# A nanobody against a DUF3888 protein

A methionine in a loop of the target lay at the heart of this site, touched by every complementarity-determining region (CDR) of the starting nanobody. The target was a DUF3888 domain-containing protein from the Bacillus cereus group.

Target sequence: MIRYLPFILESTDNKLFMCERITDIKRLGGNNRQHELTIEVVTFEQAHSPPYNLIRITLTDPPPEEIKVTNVKRKENLSIQQLNKHCRK

Starting nanobody: QVQLVESGGGLVQPRGSLRLSCAASGFTIDDYYMSWYRQAPGKEREMVSTISYFHILINYSDSVKGRFTISRDNAKNTVYLHMNSLKPEDTAVYYCNAFRPLFSPWGQGTQVTVSS

The two are predicted to dock like this:
């Protein structure tokens, strides 16, 4: 996850976050061994305060090329049930 | 048994320094936000500082910025609060907290007293 941390921070506007998961990995076609990853994180405010928002980040990670964020989706105001679903280990 | 135990509190003169420690047992702090809170007599508990498990997300309350430094040592399962330039208004019980959704244990606190 450290490799993707700068992109997560940019996509979350430097908010506090946790519950990070790689939810999908796809090998892209061709000989360059590109991958598309989907990462989810839950953001929150200081003192761990709501709102808790789900941020879904899609990026490509093709060595030797640069990592590129291709999509960011947001689900705001997660319920306790949604937090439980996304923050289970 | 899950436990957070604070230590390093005591009596200190104004403009002095202290280092607080918070040792965790029964779980590893590796995946937790670790925080220090404080509560002075007759006041509500307030956040002092928070450090993420990545070490690059660190927040301080405005009242302690530039004077206090939070750090963590996951190998020792311990978080620290280095307090410099202490003032009488820093007198409080200091509490350690670990945070994840649905599980957020607290320590019992350590007293810091800055004499006038």
């Amino acid at each position: 996850m450290i490799r993707y941390l700068p992109f997560i921070l940019e996509s979350t506007d430097n908010k506090l976050f946790m519950c990070e998961r790689i939810t999908d990995i796809k090998r892209l076609g061709g000989n360059n061994r590109q991958h598309e990853l989907t990462i989810e994180v839950v953001t929150f405010e200081q003192a761990h305060s709501p709102p808790y928002n789900l941020i879904r980040i899609t990026l490509t990670d093709p060595p030797p090329e640069e990592i590129k964020v291709t999509n960011v989706k947001r689900k705001e105001n997660l319920s306790i049930q949604q937090l439980n679903k996304h923050c289970r280990k | 048994q899950v436990q957070l135990v604070e230590s390093g509190g005591g009596l200190v003169q104004p403009r002095g320094s202290l280092r607080l420690s918070c040792a965790a047992s029964g779980f590893t702090i590796d995946d937790y936000y670790m925080s220090w809170y404080r509560q002075a007599p007759g006041k509500e508990r307030e956040m002092v500082s928070t450090i993420s498990y990545f070490h690059i997300l660190i927040n301080y309350s405005d009242s302690v910025k530039g004077r206090f430094t939070i750090s963590r040592d996951n190998a020792k399962n311990t978080v620290y609060l280095h307090m410099n330039s202490l003032k009488p208004e820093d007198t409080a019980v200091y509490y350690c907290n670990a945070f994840r959704p649905l599980f957020s244990p607290w320590g019992q606190g350590t007293q810091v007293t800055v004499s006038s």

That methionine, M18, was flanked by L16, F17, C19 and E20. The target also offered F44 and H48 from another loop, L5, L9, L83 and C87 from helices, and its terminal K89. Numbering is sequential along each chain and follows no antibody scheme.

All structures and shifts in binding were computed, and none was checked by experiment. Each variant carried replacements in the template, the best nanobody up to that point.

## The H48 loop and the C-terminal edge

The first variant was S35->N/R100->F. In CDR1, S35 only grazed target H48, while R100 of CDR3 lay against target M18 and hydrogen-bonded to the backbone of C87. Predicted affinity rose, and this variant became the template. N35 hydrogen-bonded to target H48, F100 covered C19, C87 and K89, and framework M47 reached Q46 and A47, although some packing on M18 and F44 was lost. The amide's longer reach or the ring's nonpolar face may have helped.

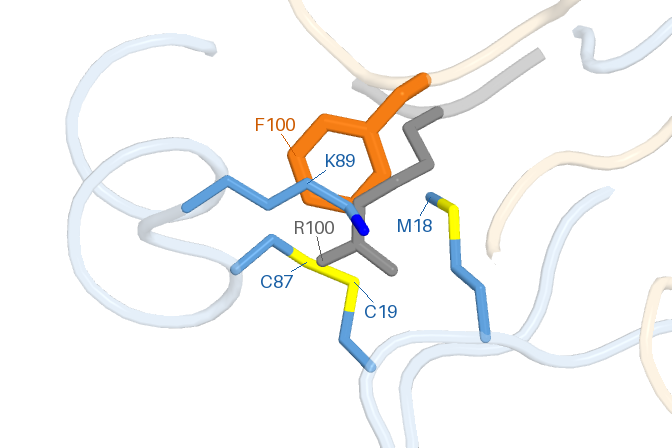
R100->F beside target M18, C19, C87 and K89, with the old side chain gray, the new one orange and target residues blue. The close-ups each come from a single predicted structure, whose polar contacts are dashed; only those that persist from model to model count as bonds in the text.

In Y33->L/F54->R/F100->A/P101->M, every CDR changed. Y33 had touched target F17, F44 and H48; F54, F17; F100, the C87 patch; and P101, M18, L83 and C87. The modelled interface was far poorer than the template's. No reliable pose emerged, perhaps because so many rings were withdrawn from largely nonpolar surfaces.

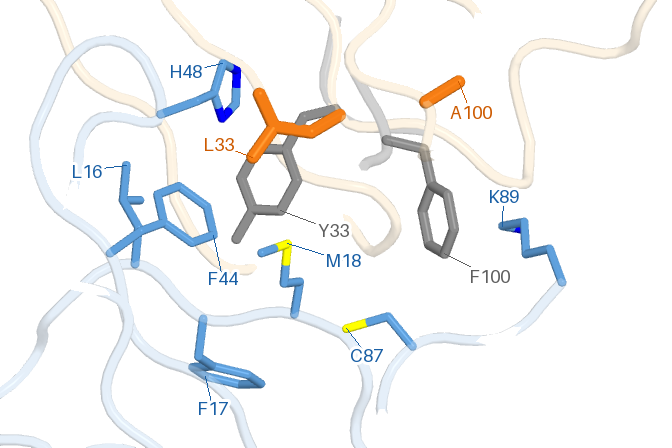
Y33->L and F100->A, laid onto the template's pose, near target F17, F44, H48 and C87.

I56->Y/F100->M altered a CDR2 contact with target L5 and the ring covering C19, C87 and K89. The complex was predicted to hold much less tightly, and its geometry was uncertain. Tyrosine may have crowded the target helix, or flexible methionine may have substituted poorly for a flat ring.

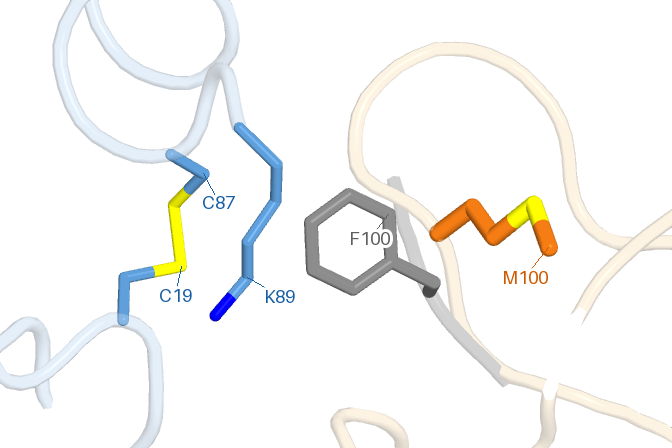
F100->M beside target C19, C87 and K89.

N35->W/P101->D replaced the hydrogen-bond partner of target H48 and the proline resting on M18, L83 and C87. Against the template, computed binding was far worse. No dependable structure resulted, but tryptophan could have been too bulky, and a carboxylate is costly to bury among nonpolar groups.

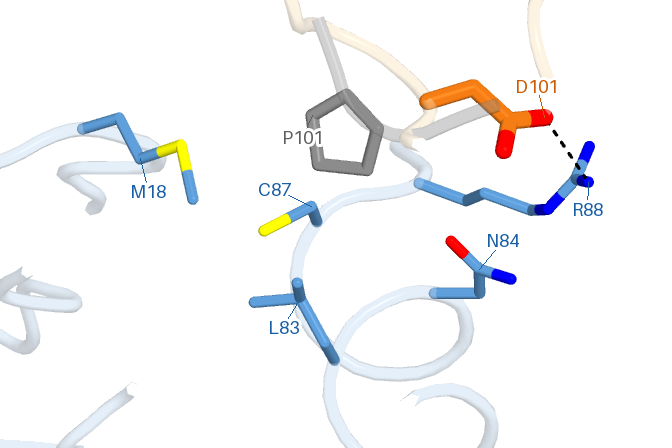
P101->D among target M18, L83, N84, C87 and R88.

## The surface from L16 to H48

In N59->S/F99->L, the CDR2 asparagine had merely brushed target L16, whereas the CDR3 phenylalanine had bridged M18 and H48. The predicted direction of binding was steeply downward. The nanobody could not be placed with confidence; possibly leucine failed to span both target residues as the ring had.

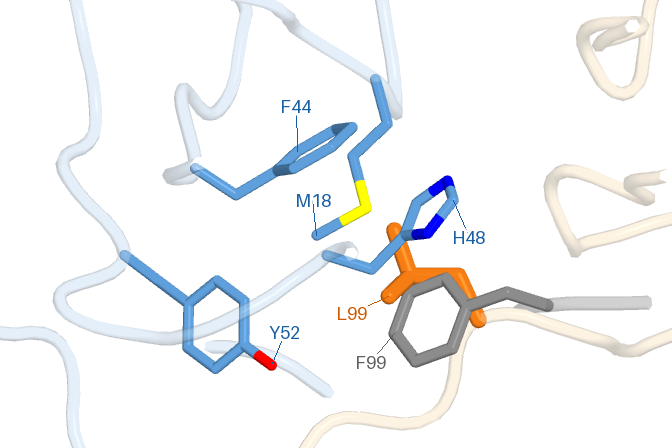
F99->L with target M18, F44, H48 and Y52.

Y32->H/N35->L/L57->I/P101->G changed, respectively, a faint contact with target K89, the hydrogen bond to H48, packing on L9, L16 and F17, and packing around M18. Expected affinity fell sharply, and the pose was unresolved. Leucine could not supply the hydrogen bond, and glycine may have loosened CDR3.

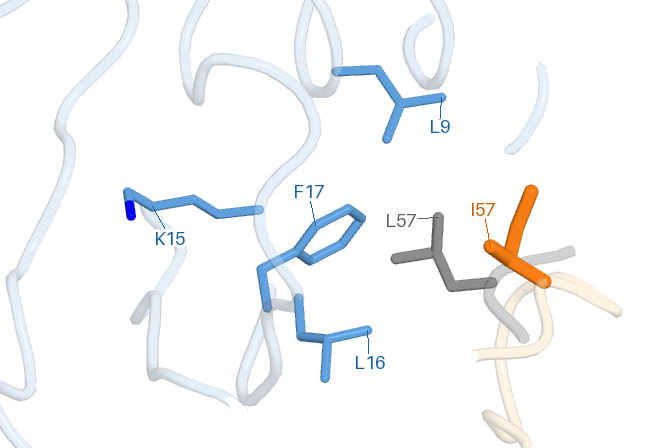
L57->I, superposed on the template's pose, near target L9, K15, L16 and F17.

N35->L/N59->E exchanged the asparagine bonded to target H48 and the one skirting L16. The predicted interface was much worse than the template's, with no trustworthy arrangement. Loss of the polar partner for H48 was again plausible, although the added charge could also have been responsible.

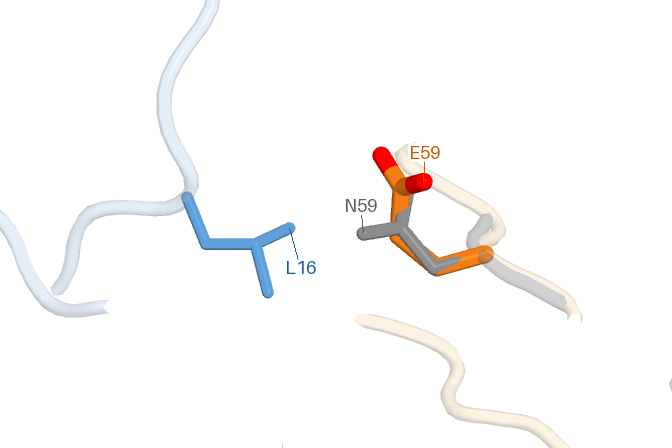
N59->E beside target L16, laid onto the template's pose.

Y33->W/I56->L enlarged the CDR1 ring lying among target F17, F44 and H48 and reshaped the side chain on L5. The complex was modelled as less tight, a milder setback than the preceding ones. Its contacts remained uncertain, but an indole may have fitted awkwardly between the target's rings.

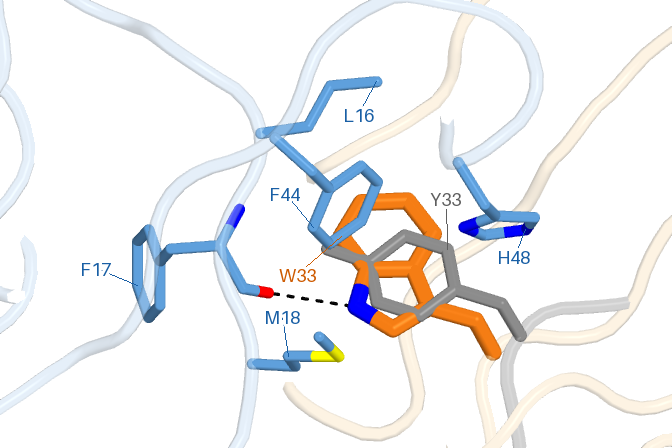
Y33->W among target L16, F17, M18, F44 and H48.

Y32->L/F99->R removed one ring at the fringe of target K89 and another seated on M18 and H48. Relative to the template, it was predicted to bind far worse. No pose was convincing, and a charged guanidinium probably suited the surface at M18 poorly.

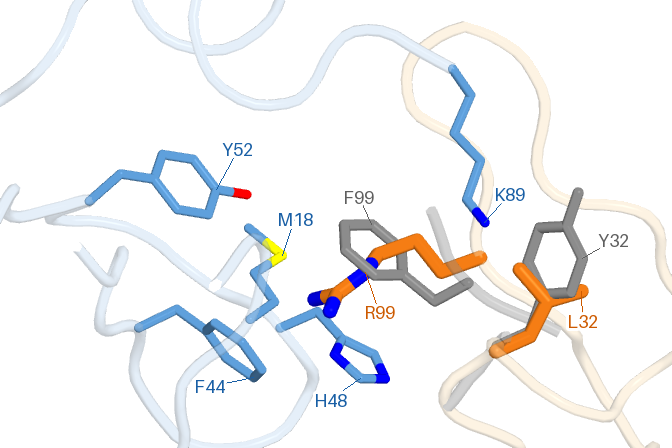
F99->R and Y32->L, set on the template's pose, with target M18, H48 and K89.

N35->D/L57->I preserved size at both target H48 and the L9, L16 and F17 patch. Computed binding dropped steeply, leaving no settled pose. Aspartate's charge, its lack of a hydrogen-bond donor, or isoleucine's branching near the backbone might each have mattered.

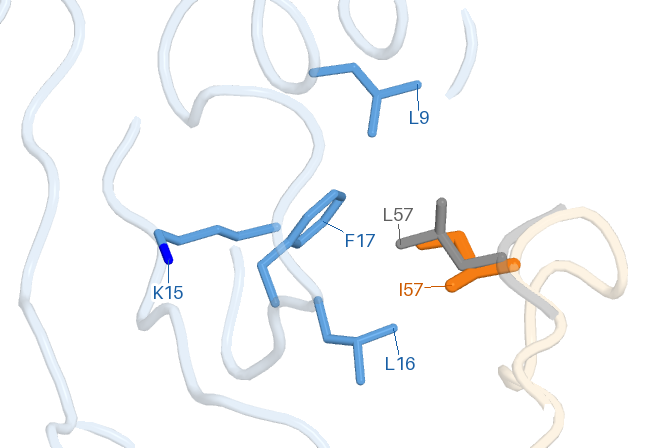
L57->I facing target L9, K15, L16 and F17.

Both replacements in T50->R/L57->N lay in CDR2, where T50 had scarcely reached target H48 and L57 had rested on L9, L16 and F17. Predicted affinity moved far downward. Without a firm model the cause stayed conjectural: arginine may have lacked room, and asparagine offered little to a greasy patch.

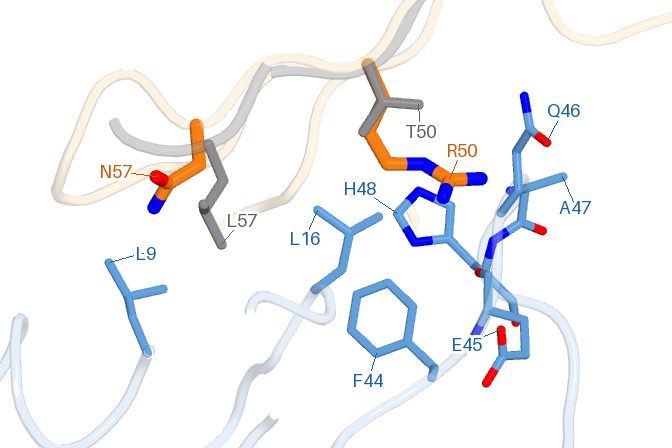
L57->N and T50->R, laid onto the template's pose, near target L9, L16, F44 and H48.

## M18 and its rim

D31->N/Y53->S/F99->A/F100->D involved both centre and rim. D31 had grazed target K89, Y53 had hydrogen-bonded to E20, and the phenylalanines had covered M18, H48 and the C87 patch. The computed interface was greatly inferior to the template's and had no clear geometry, plausibly because so much aromatic surface was gone.

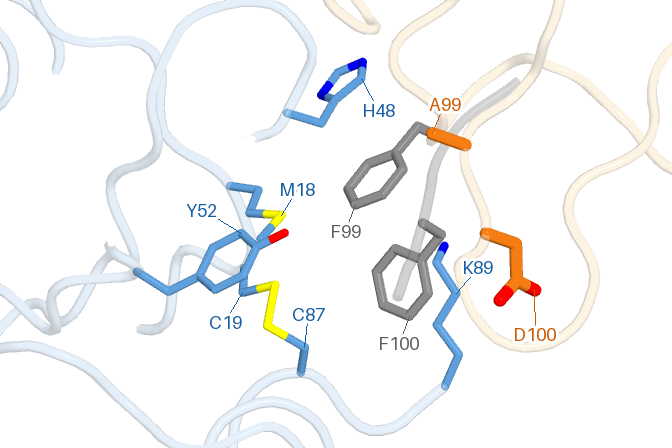
F99->A and F100->D, superposed on the template's pose, with target M18, C19, H48 and C87.

D31->Q/F99->I neutralized the acid near target K89 and put a branched chain in place of the ring on M18 and H48. The complex was expected to be much less tight. No secure pose was found, and suspicion again fell on the missing ring at 99, though that replacement was never tried alone.

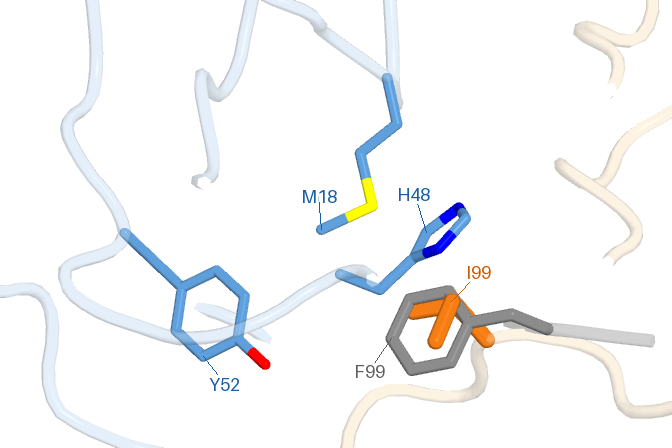
F99->I beside target M18, H48 and Y52.

N35->T/L57->I/N59->F/F99->S altered the partners of target H48 at binder positions 35 and 99, and those of L16 at 57 and 59. Modelled binding was far worse than the template's, with the placement undetermined. The shorter threonine and serine may have left H48 poorly covered.

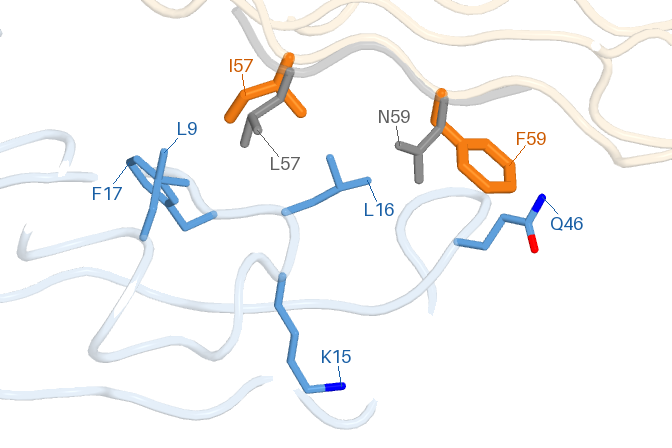
L57->I and N59->F, set on the template's pose, near target L9, L16, F17 and Q46.

N35->S/I56->G/F100->R/S104->N restored the starting residues facing target H48 and C87, removed the side chain on L5, and changed a CDR3 serine with no steady partner. Predicted binding turned sharply downward, and no reliable pose remained. Undoing the earlier gain probably contributed, as might the flexibility of glycine.

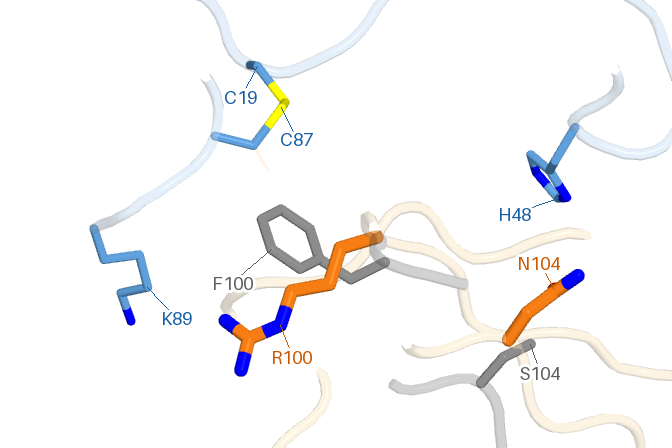
F100->R and S104->N with target C19, H48, C87 and K89.

Y33->F/F99->W exchanged rings on either side of target H48. Y33 had also touched target F17 and F44 and hydrogen-bonded to the F17 backbone, while F99 had touched M18. Predicted affinity moved upward, and the variant became the template. F33 lay against target M18, F44 and H48 without that hydrogen bond, and W99 kept M18 and H48. Elsewhere, binder N59 gained a hydrogen bond to Q46, P101 met N84 and L102 met I80, while F100 left K89. Fuller aromatic cover of M18 was a likely reason, though neither replacement could be credited alone.

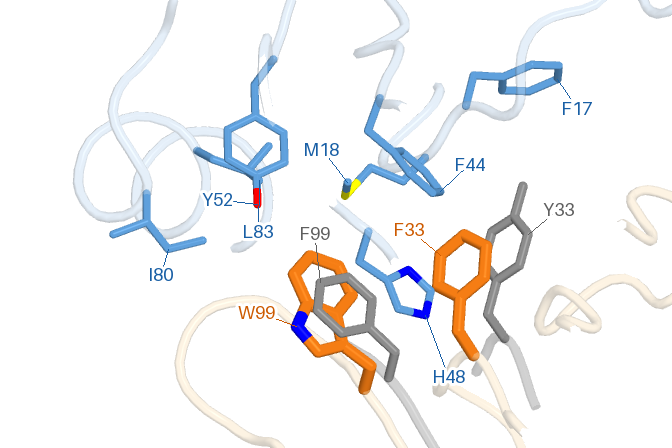
Y33->F and F99->W around target F17, M18, F44 and H48.

## E20 and the flanking helices

In Y53->H/W99->M/F100->I/P101->W, the tyrosine had hydrogen-bonded to target E20 and the C19 backbone, and the CDR3 residues had covered a surface running from H48 across M18 to L83 and C87. The modelled interface was far worse than the new template's and could not be positioned reliably. Removing the aromatic pair and the rigid proline may have disrupted the fit of CDR3.

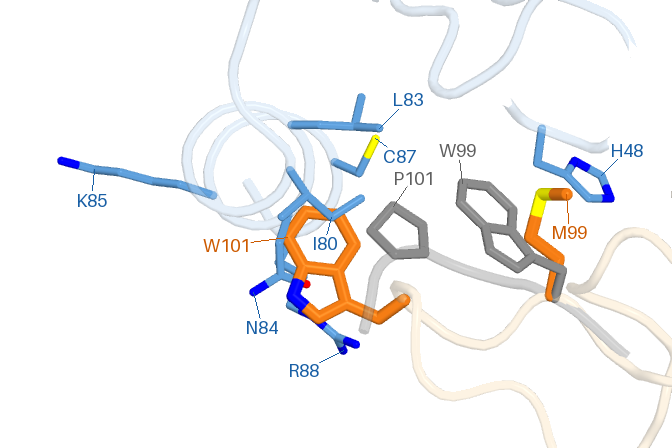
P101->W and W99->M, laid onto the template's pose, near target H48, L83, N84 and C87.

In F54->W/N59->M/L102->G/S104->N, F54 had touched target F17, N59 had engaged L16 and Q46, L102 had rested on I80 and N84, and S104 had no lasting contact. The complex was predicted to bind more tightly, and the variant was carried forward as the template. W54 lay against target M1, I2 and E20 and hydrogen-bonded to E20, while binder H55 settled on L5 and F17, bonding to the F17 backbone. M59 touched target L16 and Q46, G102 only skimmed N84, and N104 stayed free. Binder M47 lost Q46 and P101 lost N84. The broader CDR2 contact may have outweighed these losses, but no replacement was isolated.

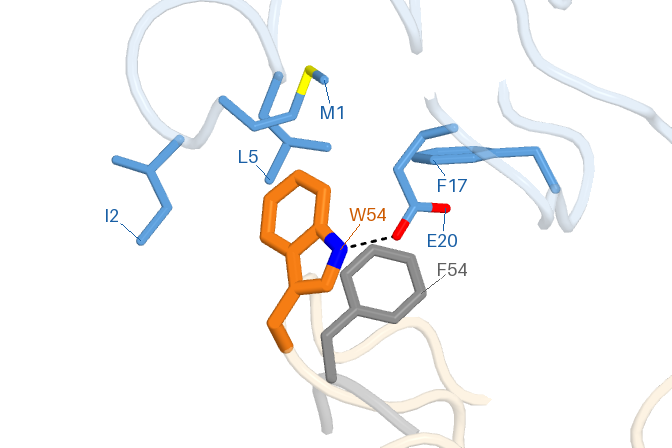
F54->W with target M1, I2, L5, F17 and E20.

In D31->E/T50->L/Y53->Q/L57->F, D31 had made a backbone hydrogen bond with target K89, T50 had brushed L16 and H48, Y53 had bonded to C19 and E20, and L57 had covered L9, L16 and F17. Against the template, predicted binding was far worse. E31 added a salt bridge to target K89, and L50 and F57 kept their predecessors' partners, but Q53 made no steady contact. Binder W54 lost its bond to E20, and H55 lost both L5 and its bond to F17. Disruption of this CDR2 network probably cost more than the salt bridge returned.

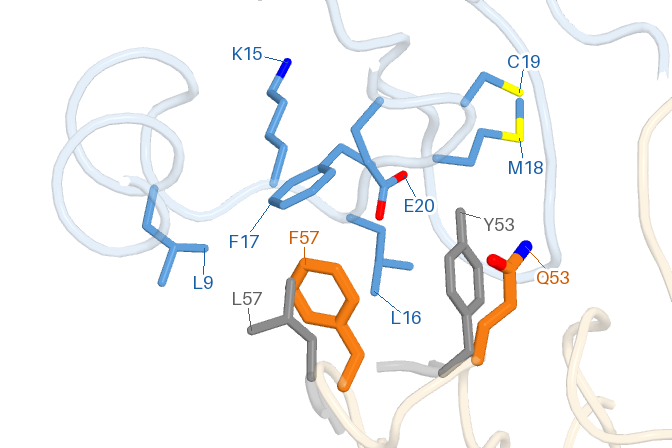
L57->F and Y53->Q near target L9, L16, F17, C19 and E20.

## The whole interface

The best design carried Y33->F/S35->N/F54->W/N59->M/F99->W/R100->F/L102->G/S104->N. It was predicted to bind far better than the starting nanobody, with moderate confidence in the modelled interface.

Final nanobody: QVQLVESGGGLVQPRGSLRLSCAASGFTIDDYFMNWYRQAPGKEREMVSTISYWHILIMYSDSVKGRFTISRDNAKNTVYLHMNSLKPEDTAVYYCNAWFPGFNPWGQGTQVTVSS

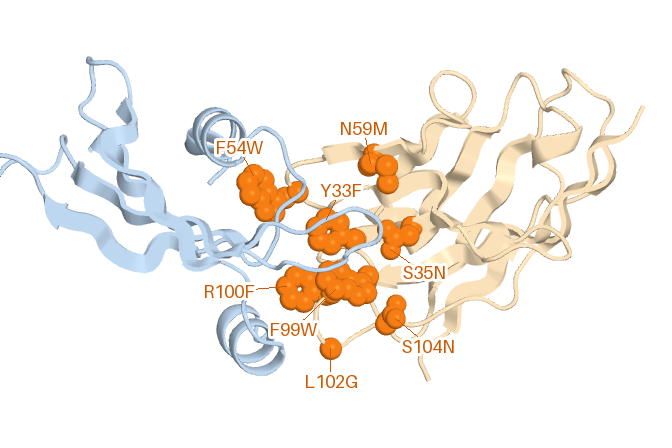
The whole final complex, with the target pale blue, the binder pale orange and side chains differing from the start as orange spheres.

Because replacements always came in groups, the preferences of single positions remained inferences. At the centre, the predictions favored aromatic cover of target M18 and H48 by binder F33 and W99, with a neutral amide at 35 to hydrogen-bond to H48. Beside these, they favored a phenyl ring at 100 against target C19 and C87, and proline at 101 against M18 and L83. In CDR2 they favored rings that both packed and hydrogen-bonded, Y53 and W54 at target E20 and H55 at F17, with nonpolar L57 and M59 over L16.

The predictions disfavored variants that removed the rings at 53, 99 or 100, replaced N35, L57 or P101, or brought charge onto the nonpolar centre. The hydroxyl at 33 and the side chain at 102 appeared dispensable, and a salt bridge to target K89 did not rescue a variant that had lost its CDR2 hydrogen bonds.